# Nanobody variants against human NXNL2

On human nucleoredoxin-like protein 2 (NXNL2), the nanobody covered a largely helical surface bearing both basic and acidic side chains, along with neighboring loops that offered exposed backbone and nonpolar contacts. All structures and outcomes here came from computational prediction, and none was measured in a laboratory.

Target sequence: MVDILGERHLVTCKGATVEAEAALQNKVVALYFAAARCAPSRDFTPLLCDFYTALVAEARRPAPFEVVFVSADGSSQEMLDFMRELHGAWLALPFHDPYRHELRKRYNVTAIPKLVIVKQNGEVITNKGRKQIRERGLACFQDWVEAADIFQNFSV

Starting nanobody: QLQLVESGGGLVQPGGSLRLSCEASGFTFSDYAMGWYRQAPGKQRELVAFITSGGSTNYADSVKGRFTISRDNAKNTVYLQMNSLRPEDTAIYYCAAGEYTIELDSGSYEVTYDYWGKGTPVTVSS

Folding the sequences together gives this model.
Amino acid sequence: MVDILGERHLVTCKGATVEAEAALQNKVVALYFAAARCAPSRDFTPLLCDFYTALVAEARRPAPFEVVFVSADGSSQEMLDFMRELHGAWLALPFHDPYRHELRKRYNVTAIPKLVIVKQNGEVITNKGRKQIRERGLACFQDWVEAADIFQNFSV
Amino acid sequence: QLQLVESGGGLVQPGGSLRLSCEASGFTFSDYAMGWYRQAPGKQRELVAFITSGGSTNYADSVKGRFTISRDNAKNTVYLQMNSLRPEDTAIYYCAAGEYTIELDSGSYEVTYDYWGKGTPVTVSS
């Protein structure tokens, strides 16, 4: 993820800071554009959480997958409350990082929620991640990891 | 692939009631927003009502207070209860399923419908 997140930092729901390169290296990355007061975001987030938990948080061998939440919230508190209430144990761009807006423009995000699956260089694997998870469940990740040319043992 | 089959249409007198059903077959019905649309002869297809996967509802002004959309996820079915029917409600009624979003600039719901039924005709006349 060096190409699109560079030397940036990401945050957890507990406020811990991690370096984007270290956290995202050799992984399929899902950019999750959403907001706490957006009803369709709130309806979808639990499905994404179940998907992530099965692949990463509760897997014996975690899949090479990470979610980066790109908030469209109006305040830092709304963003953090949303993450604590509904999100999985994934990462986010800091609320005050103006790059949130640049990513929306880069991926032409005009409506939310949107789940864009990207390679390490930021190239789009699919911009229909919501539909694929909804229709195919965990099976869609095999297509994503193959498209990203990542070869790593994991349990699904 | 999700398939939608409408039923419950027919001929009814003004002031009468009908209940339309739309049964879905396929994966994860509960994750879809569901909508009812109608098309009268010579007119464009228009929204009647939709219901989100979370259960929130939205109605066209012309049907508010008379029609009720509901869903039963255990039966993979969405319903449209139509009361106090009028001749102008005469149309083919279509069920649709898709994703819904909020447009950032306007704050409006946007729905992208992936699947449509073949329709069930409703005629309201004396």
């Amino acid at each position: 993820m060096v190409d699109i997140l560079g030397e940036r930092h990401l945050v957890t729901c507990k406020g811990a800071t991690v370096e984007a390169e270290a956290a995202l290296q050799n992984k399929v990355v899902a950019l999750y554009f959403a907001a706490a007061r957006c009803a369709p975001s709130r309806d979808f987030t639990p499905l994404l959480c179940d998907f992530y938990t099965a692949l990463v948080a509760e897997a014996r061998r975690p899949a090479p997958f990470e979610v980066v939440f790109v908030s469209a919230d109006g305040s830092s508190q709304e963003m953090l409350d949303f993450m604590r209430e509904l999100h999985g144990a994934w990462l986010a761009l800091p609320f005050h990082d103006p790059y949130r807006h640049e990513l929306r423009k880069r991926y032409n995000v005009t409506a939310i929620p949107k789940l864009v699956i990207v390679k390490q260089n930021g190239e789009v694997i699919t911009n229909k991640g919501r539909k694929q998870i909804r229709e195919r469940g965990l099976a869609c990740f095999q297509d994503w990891v193959e498209a990203a040319d990542i070869f790593q043992n994991f349990s699904v | 692939q999700l398939q939608l089959v409408e039923s419950g249409g027919g001929l009814v007198q003004p002031g009468g009631s009908l209940r339309l059903s739309c049964e879905a077959s396929g994966f994860t019905f509960s994750d879809y927003a569901m909508g009812w649309y109608r098309q009268a002869p010579g007119k464009q297809r228009e929204l009647v009502a939709f219901i989100t996967s979370g259960g929130s509802t939205n109605y066209a002004d012309s049907v508010k207070g008379r029609f009720t959309i509901s869903r039963d996820n255990a039966k993979n079915t969405v319903y449209l209860q139509m009361n106090s029917l009028r001749p102008e409600d005469t149309a083919i009624y279509y069920c649709a399923a898709g994703e819904y979003t909020i447009e950032l600039d306007s704050g409006s719901y946007e729905v992208t419908y992936d699947y449509w039924g073949k329709g069930t005709p409703v005629t309201v006349s004396s």

Residues are numbered sequentially along each chain, without an antibody numbering scheme. At the start, the binder's CDR3 ran along target Thr110 to Ile112 and formed salt bridges with target Arg130, Lys131 and Arg134, while CDR1 lay beside target Leu47, Arg134 and Glu135. Each variant was compared with the incumbent, the best design up to that point.

1. D31E/L104W replaced Asp31, which touched target Leu47 and Arg134, and Leu104, which lay against target Thr110 and Ile112. The variant was expected to be a weaker binder and was dropped. Glu31 kept the same neighbors and Trp104 reached target Ala72, Arg104 and Val109, but binder Glu99 lost its hydrogen bond to the target's Lys131 backbone. Neither replacement could be blamed alone.

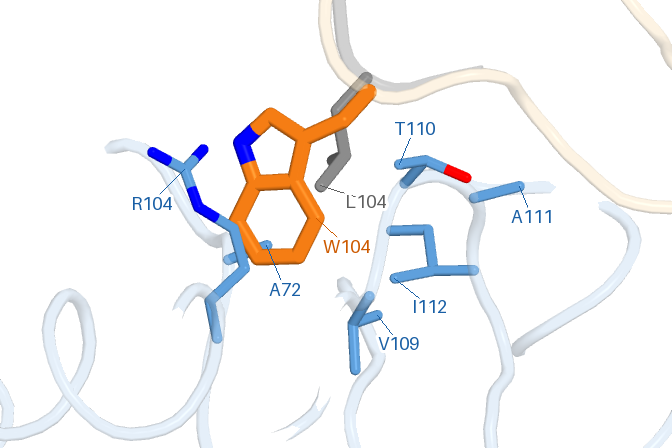
L104W near target Ala72, Arg104 and Ile112, with the old side chain gray, the new one orange and target residues blue. Here and below, any dashes link polar atoms that lie close in one sampled model; the text counts only contacts that most of the models share.

2. L104M changed only the leucine beside target Thr110 and Ile112. Predicted binding was about the same, so the starting design remained the incumbent. Methionine kept those contacts and the backbone hydrogen bond to Thr110, and its added reach to target Arg104 apparently counted for little.

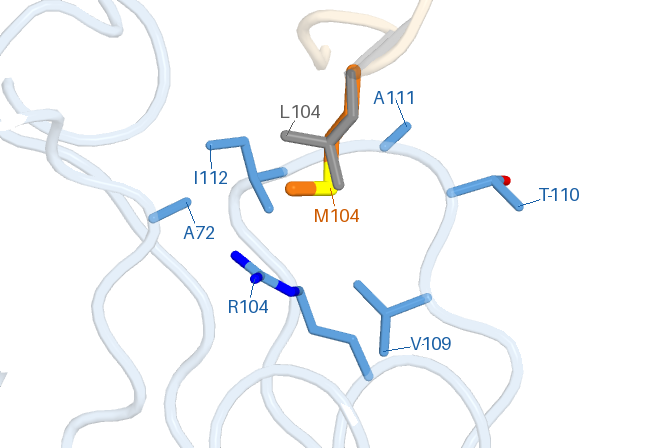
L104M beside target Arg104, Thr110 and Ile112.

3. L104W/E110Y replaced the same leucine along with CDR3 Glu110, which had no stable target contact. Expected to be a stronger binder, this variant became the incumbent. Trp104 settled among target Phe33, Ala72, Arg104, Val109 and Ile112, a mostly nonpolar patch that plausibly suited a broad ring, while Tyr110 found no lasting partner. Binder Asp31 gained salt bridges to target Arg130 and Arg134, though binder Tyr100 let go of target Asp43. The credit belonged to the pair.

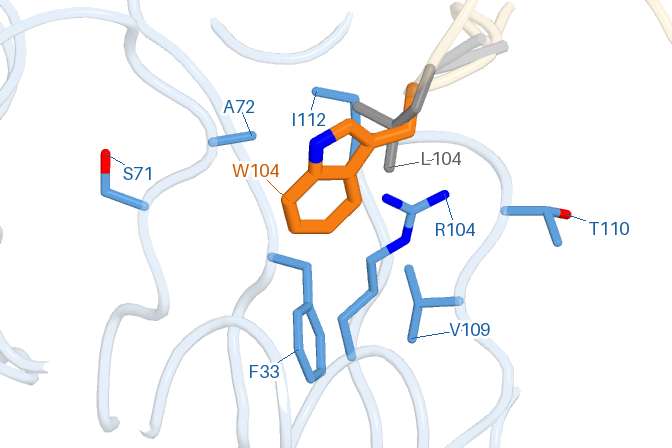
L104W among target Phe33, Ala72, Arg104, Val109 and Ile112.

4. T28E/Y110E put glutamate at two binder positions, in CDR1 and CDR3, that lacked steady contacts in the incumbent. The result was expected to be a weaker binder and was set aside. Glu28 only grazed target Arg134, and Glu110 remained unengaged, so the contacts did not explain the loss.

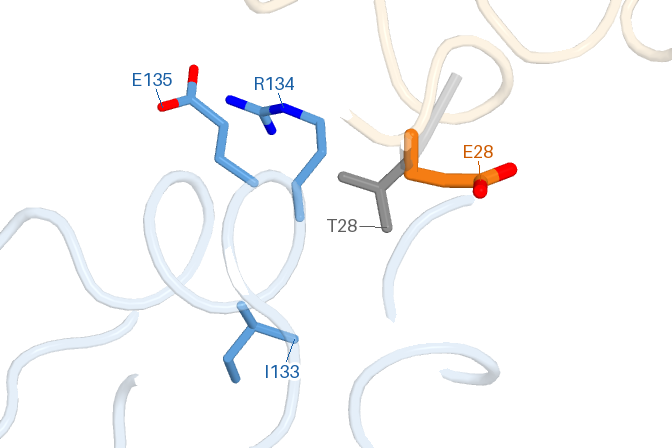
T28E near target Ile133, Arg134 and Glu135.

5. W104Y/Y110E exchanged the tryptophan lying against target Phe33 and its neighbors, together with the unengaged Tyr110. The incumbent stayed, as this variant was expected to be a weaker binder. Tyr104 kept the backbone hydrogen bond but missed target Phe33, Val109 and Ile112, and binder Asp31 lost its salt bridges. The smaller, more polar ring may have covered the patch less well, although Y110E could also have contributed.

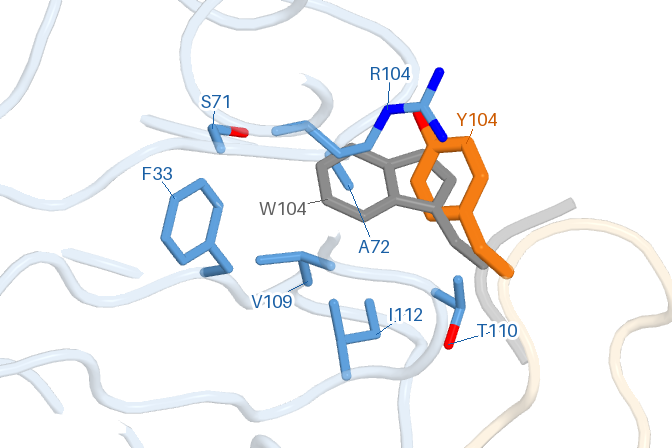
W104Y among target Phe33, Ala72, Arg104 and Ile112.

6. S53M/Y110E combined the same reversion with a replacement of CDR2 Ser53, which brushed target Asp43. This was expected to be a far weaker binder and was discarded. Met53 pressed against Asp43, while binder Asp31 lost its salt bridges and its contact with target Phe44. A nonpolar chain beside a carboxylate may have been costly, as may the changes at Asp31, but neither effect was isolated.

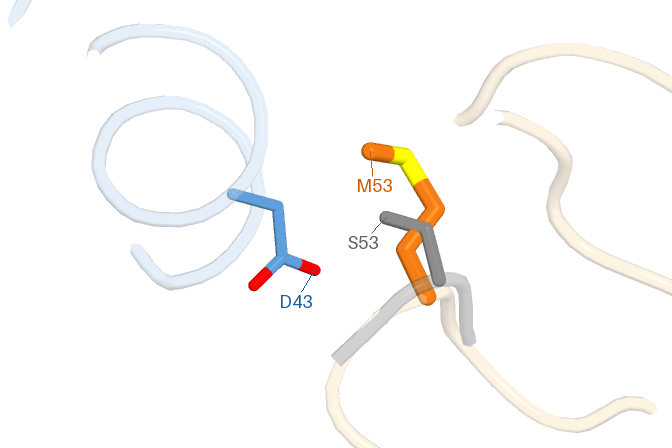
S53M beside target Asp43.

7. Y110E/V111Y altered adjacent CDR3 residues, neither in steady contact with the target. The variant was expected to be a weaker binder and was not kept. Glu110 skimmed target Ala111 and Tyr111 found no partner, leaving no clear structural explanation. The recurrence of Y110E in the recent losses suggested that the reversion carried a cost, though it was not tested alone.

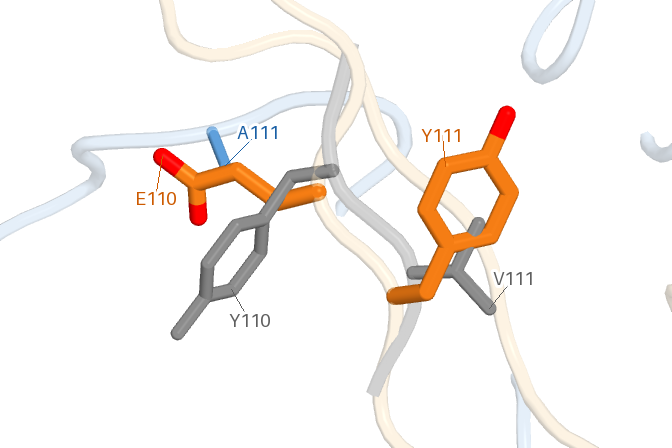
Y110E/V111Y near target Ala111.

8. S53Y/S56R/I102M/Y110E replaced Ser53 at the edge of target Asp43, Ile102 against target Cys38 and Pro40, and the unengaged Ser56 and Tyr110. The combination was expected to be a stronger binder, and all four replacements were carried forward. Tyr53 met target Leu47, while Arg56 and Glu110 had no stable partners. Met102 lay against target Cys38 and Ile112, keeping its backbone hydrogen bond to the latter, and binder Tyr109 gained hydrogen bonds to the target backbone at Arg37 and Ala39. Together these gains may have outweighed any cost of Y110E.

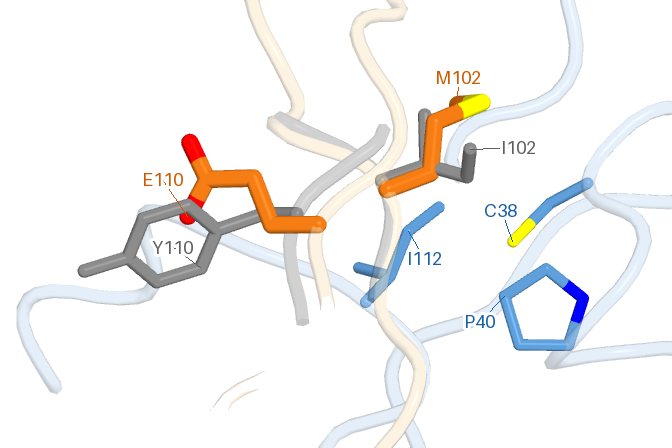
I102M/Y110E with target Cys38, Pro40 and Ile112.

9. Y53W/E103V/Y113F changed Tyr53 on target Leu47, Glu103 at the fringe of target Thr110 and Ala111, and Tyr113, which had no regular contact. It was expected to be a comparable binder, leaving the incumbent in place. Trp53 shifted to target Asp43, and the other two positions stayed peripheral. Position 53 seemed to tolerate either aromatic ring, so bulk beside Asp43 was not necessarily harmful.

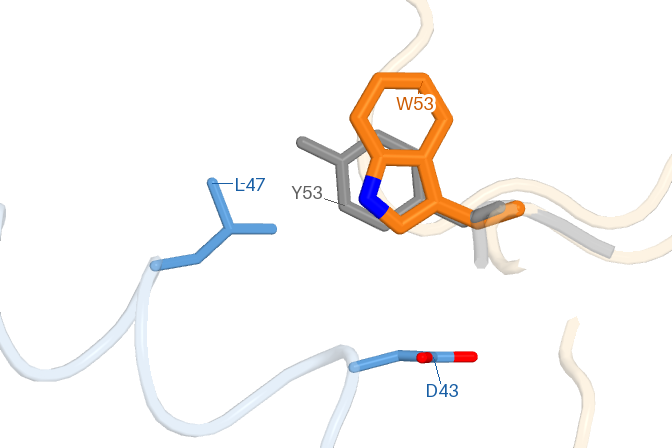
Y53W with target Asp43 and Leu47.

10. F27S/T28I/N58Y replaced Thr28, now grazing target Arg134, and the unengaged Phe27 and Asn58. Expected binding hardly moved, and the incumbent stood. Ser27 hydrogen-bonded to the target backbone at Ile133, Arg134 and Gly137, and binder Phe29 reached target Leu47, Asp50 and Phe51. However, binder Asp31 lost close contacts and binder Tyr32 lost its hydrogen bond to target Glu135. CDR1 apparently traded one arrangement for another of similar worth.

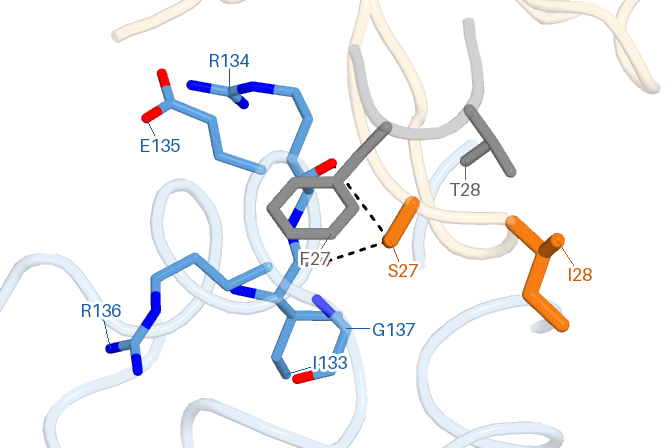
F27S/T28I beside target Ile133 through Gly137.

11. E103V/D105P removed the peripheral Glu103 and also Asp105, which formed a salt bridge with target Arg104. The variant was expected to be an equivalent binder and was not adopted. Val103 remained marginal, Pro105 made no lasting contact, and binder Trp104 lost touch with target Phe33, Val109 and Ile112. The salt bridge therefore looked dispensable, as did some of the tryptophan's reach.

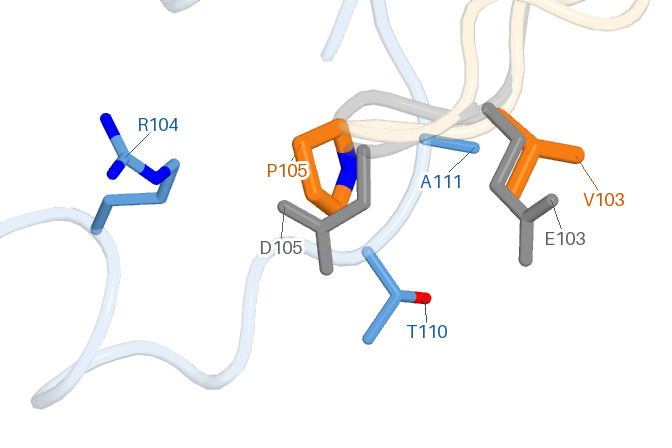
E103V/D105P near target Arg104, Thr110 and Ala111.

12. S30R/D105P/Y115V replaced Ser30 on target Leu47, the salt-bridging Asp105, and Tyr115, which hydrogen-bonded to target Glu135. It was expected to be a stronger binder and took over as incumbent. Arg30 kept the Leu47 contact while adding a salt bridge to target Asp50 and a hydrogen bond to the target's Pro46 backbone. Pro105 and Val115 had no steady partners. A long, positive side chain reaching an acidic spot offered the likeliest explanation, but S30R was not tested separately.

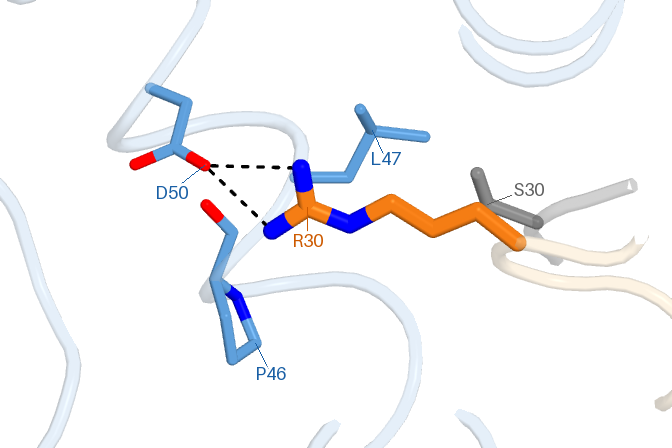
S30R with target Pro46, Leu47 and Asp50.

13. E103V alone changed the glutamate that lightly touched target Thr110 and Ala111. With predicted binding essentially level, the incumbent was retained. Valine was just as marginal, suggesting that this side chain mattered little. Binder Glu99 also lost its salt bridge to target Arg130 without evident penalty.

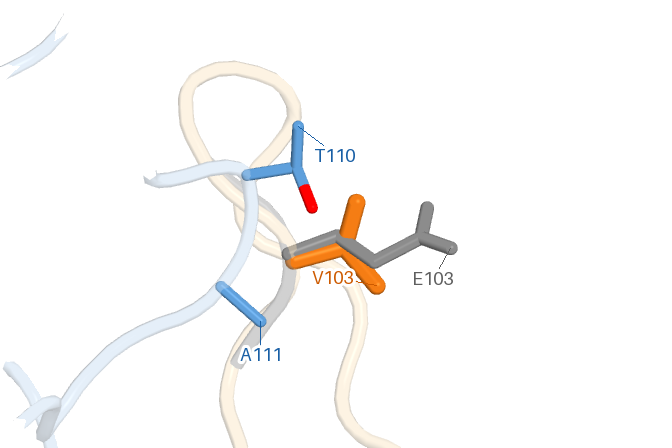
E103V beside target Thr110 and Ala111.

14. E99D shortened the CDR3 glutamate that rested against target Arg130 and Arg134 and formed salt bridges with them. Expected to be a weaker binder, it was rejected. Asp99 preserved the salt bridges but lost the close packing, and binder Tyr100 lost its backbone hydrogen bond to target Arg130. Because the charge was unchanged, glutamate's extra length probably mattered.

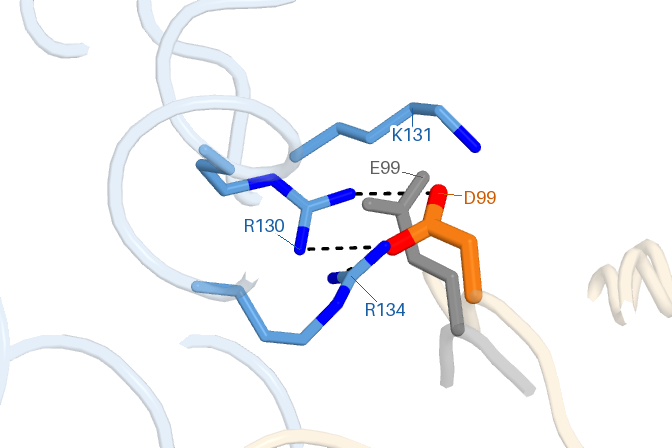
E99D with target Arg130, Lys131 and Arg134.

The best design was variant 12, which carried S30R/S53Y/S56R/I102M/L104W/D105P/Y115V. It was expected to be a far stronger binder than the starting nanobody, and its interface was predicted with confidence.

Final nanobody: QLQLVESGGGLVQPGGSLRLSCEASGFTFRDYAMGWYRQAPGKQRELVAFITYGGRTNYADSVKGRFTISRDNAKNTVYLQMNSLRPEDTAIYYCAAGEYTMEWPSGSYEVTYDVWGKGTPVTVSS

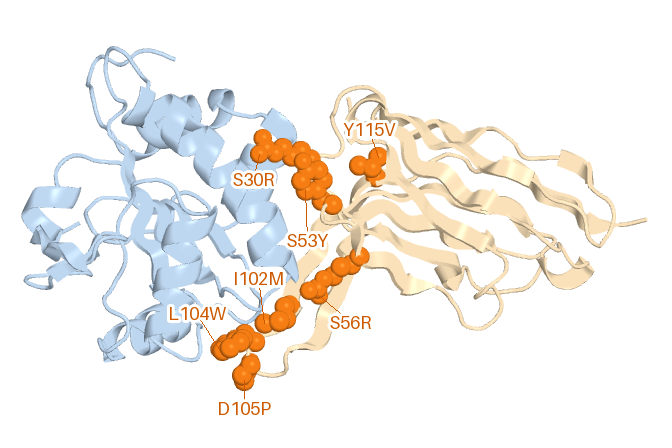
The whole final complex, with the target pale blue, the binder pale orange and side chains that differ from the start as orange spheres.

The predictions favored a binder whose CDR3 backbone paired with target Ile112 and Thr110 through positions 102 and 104, with a nonpolar side chain at 102 and tryptophan at 104. They favored acidic residues at binder positions 31, 99 and 114 facing target Arg130, Lys131 and Arg134, an aromatic ring at 53, and arginine at 30 reaching target Asp50. Most of these preferences rested on combined replacements or contacts alone. The clearest change to avoid was shortening Glu99, while Glu31, Met53 and Tyr104 were suspect only as members of losing pairs. Valine at 103 and new backbone contacts around binder position 27 brought no predicted gain.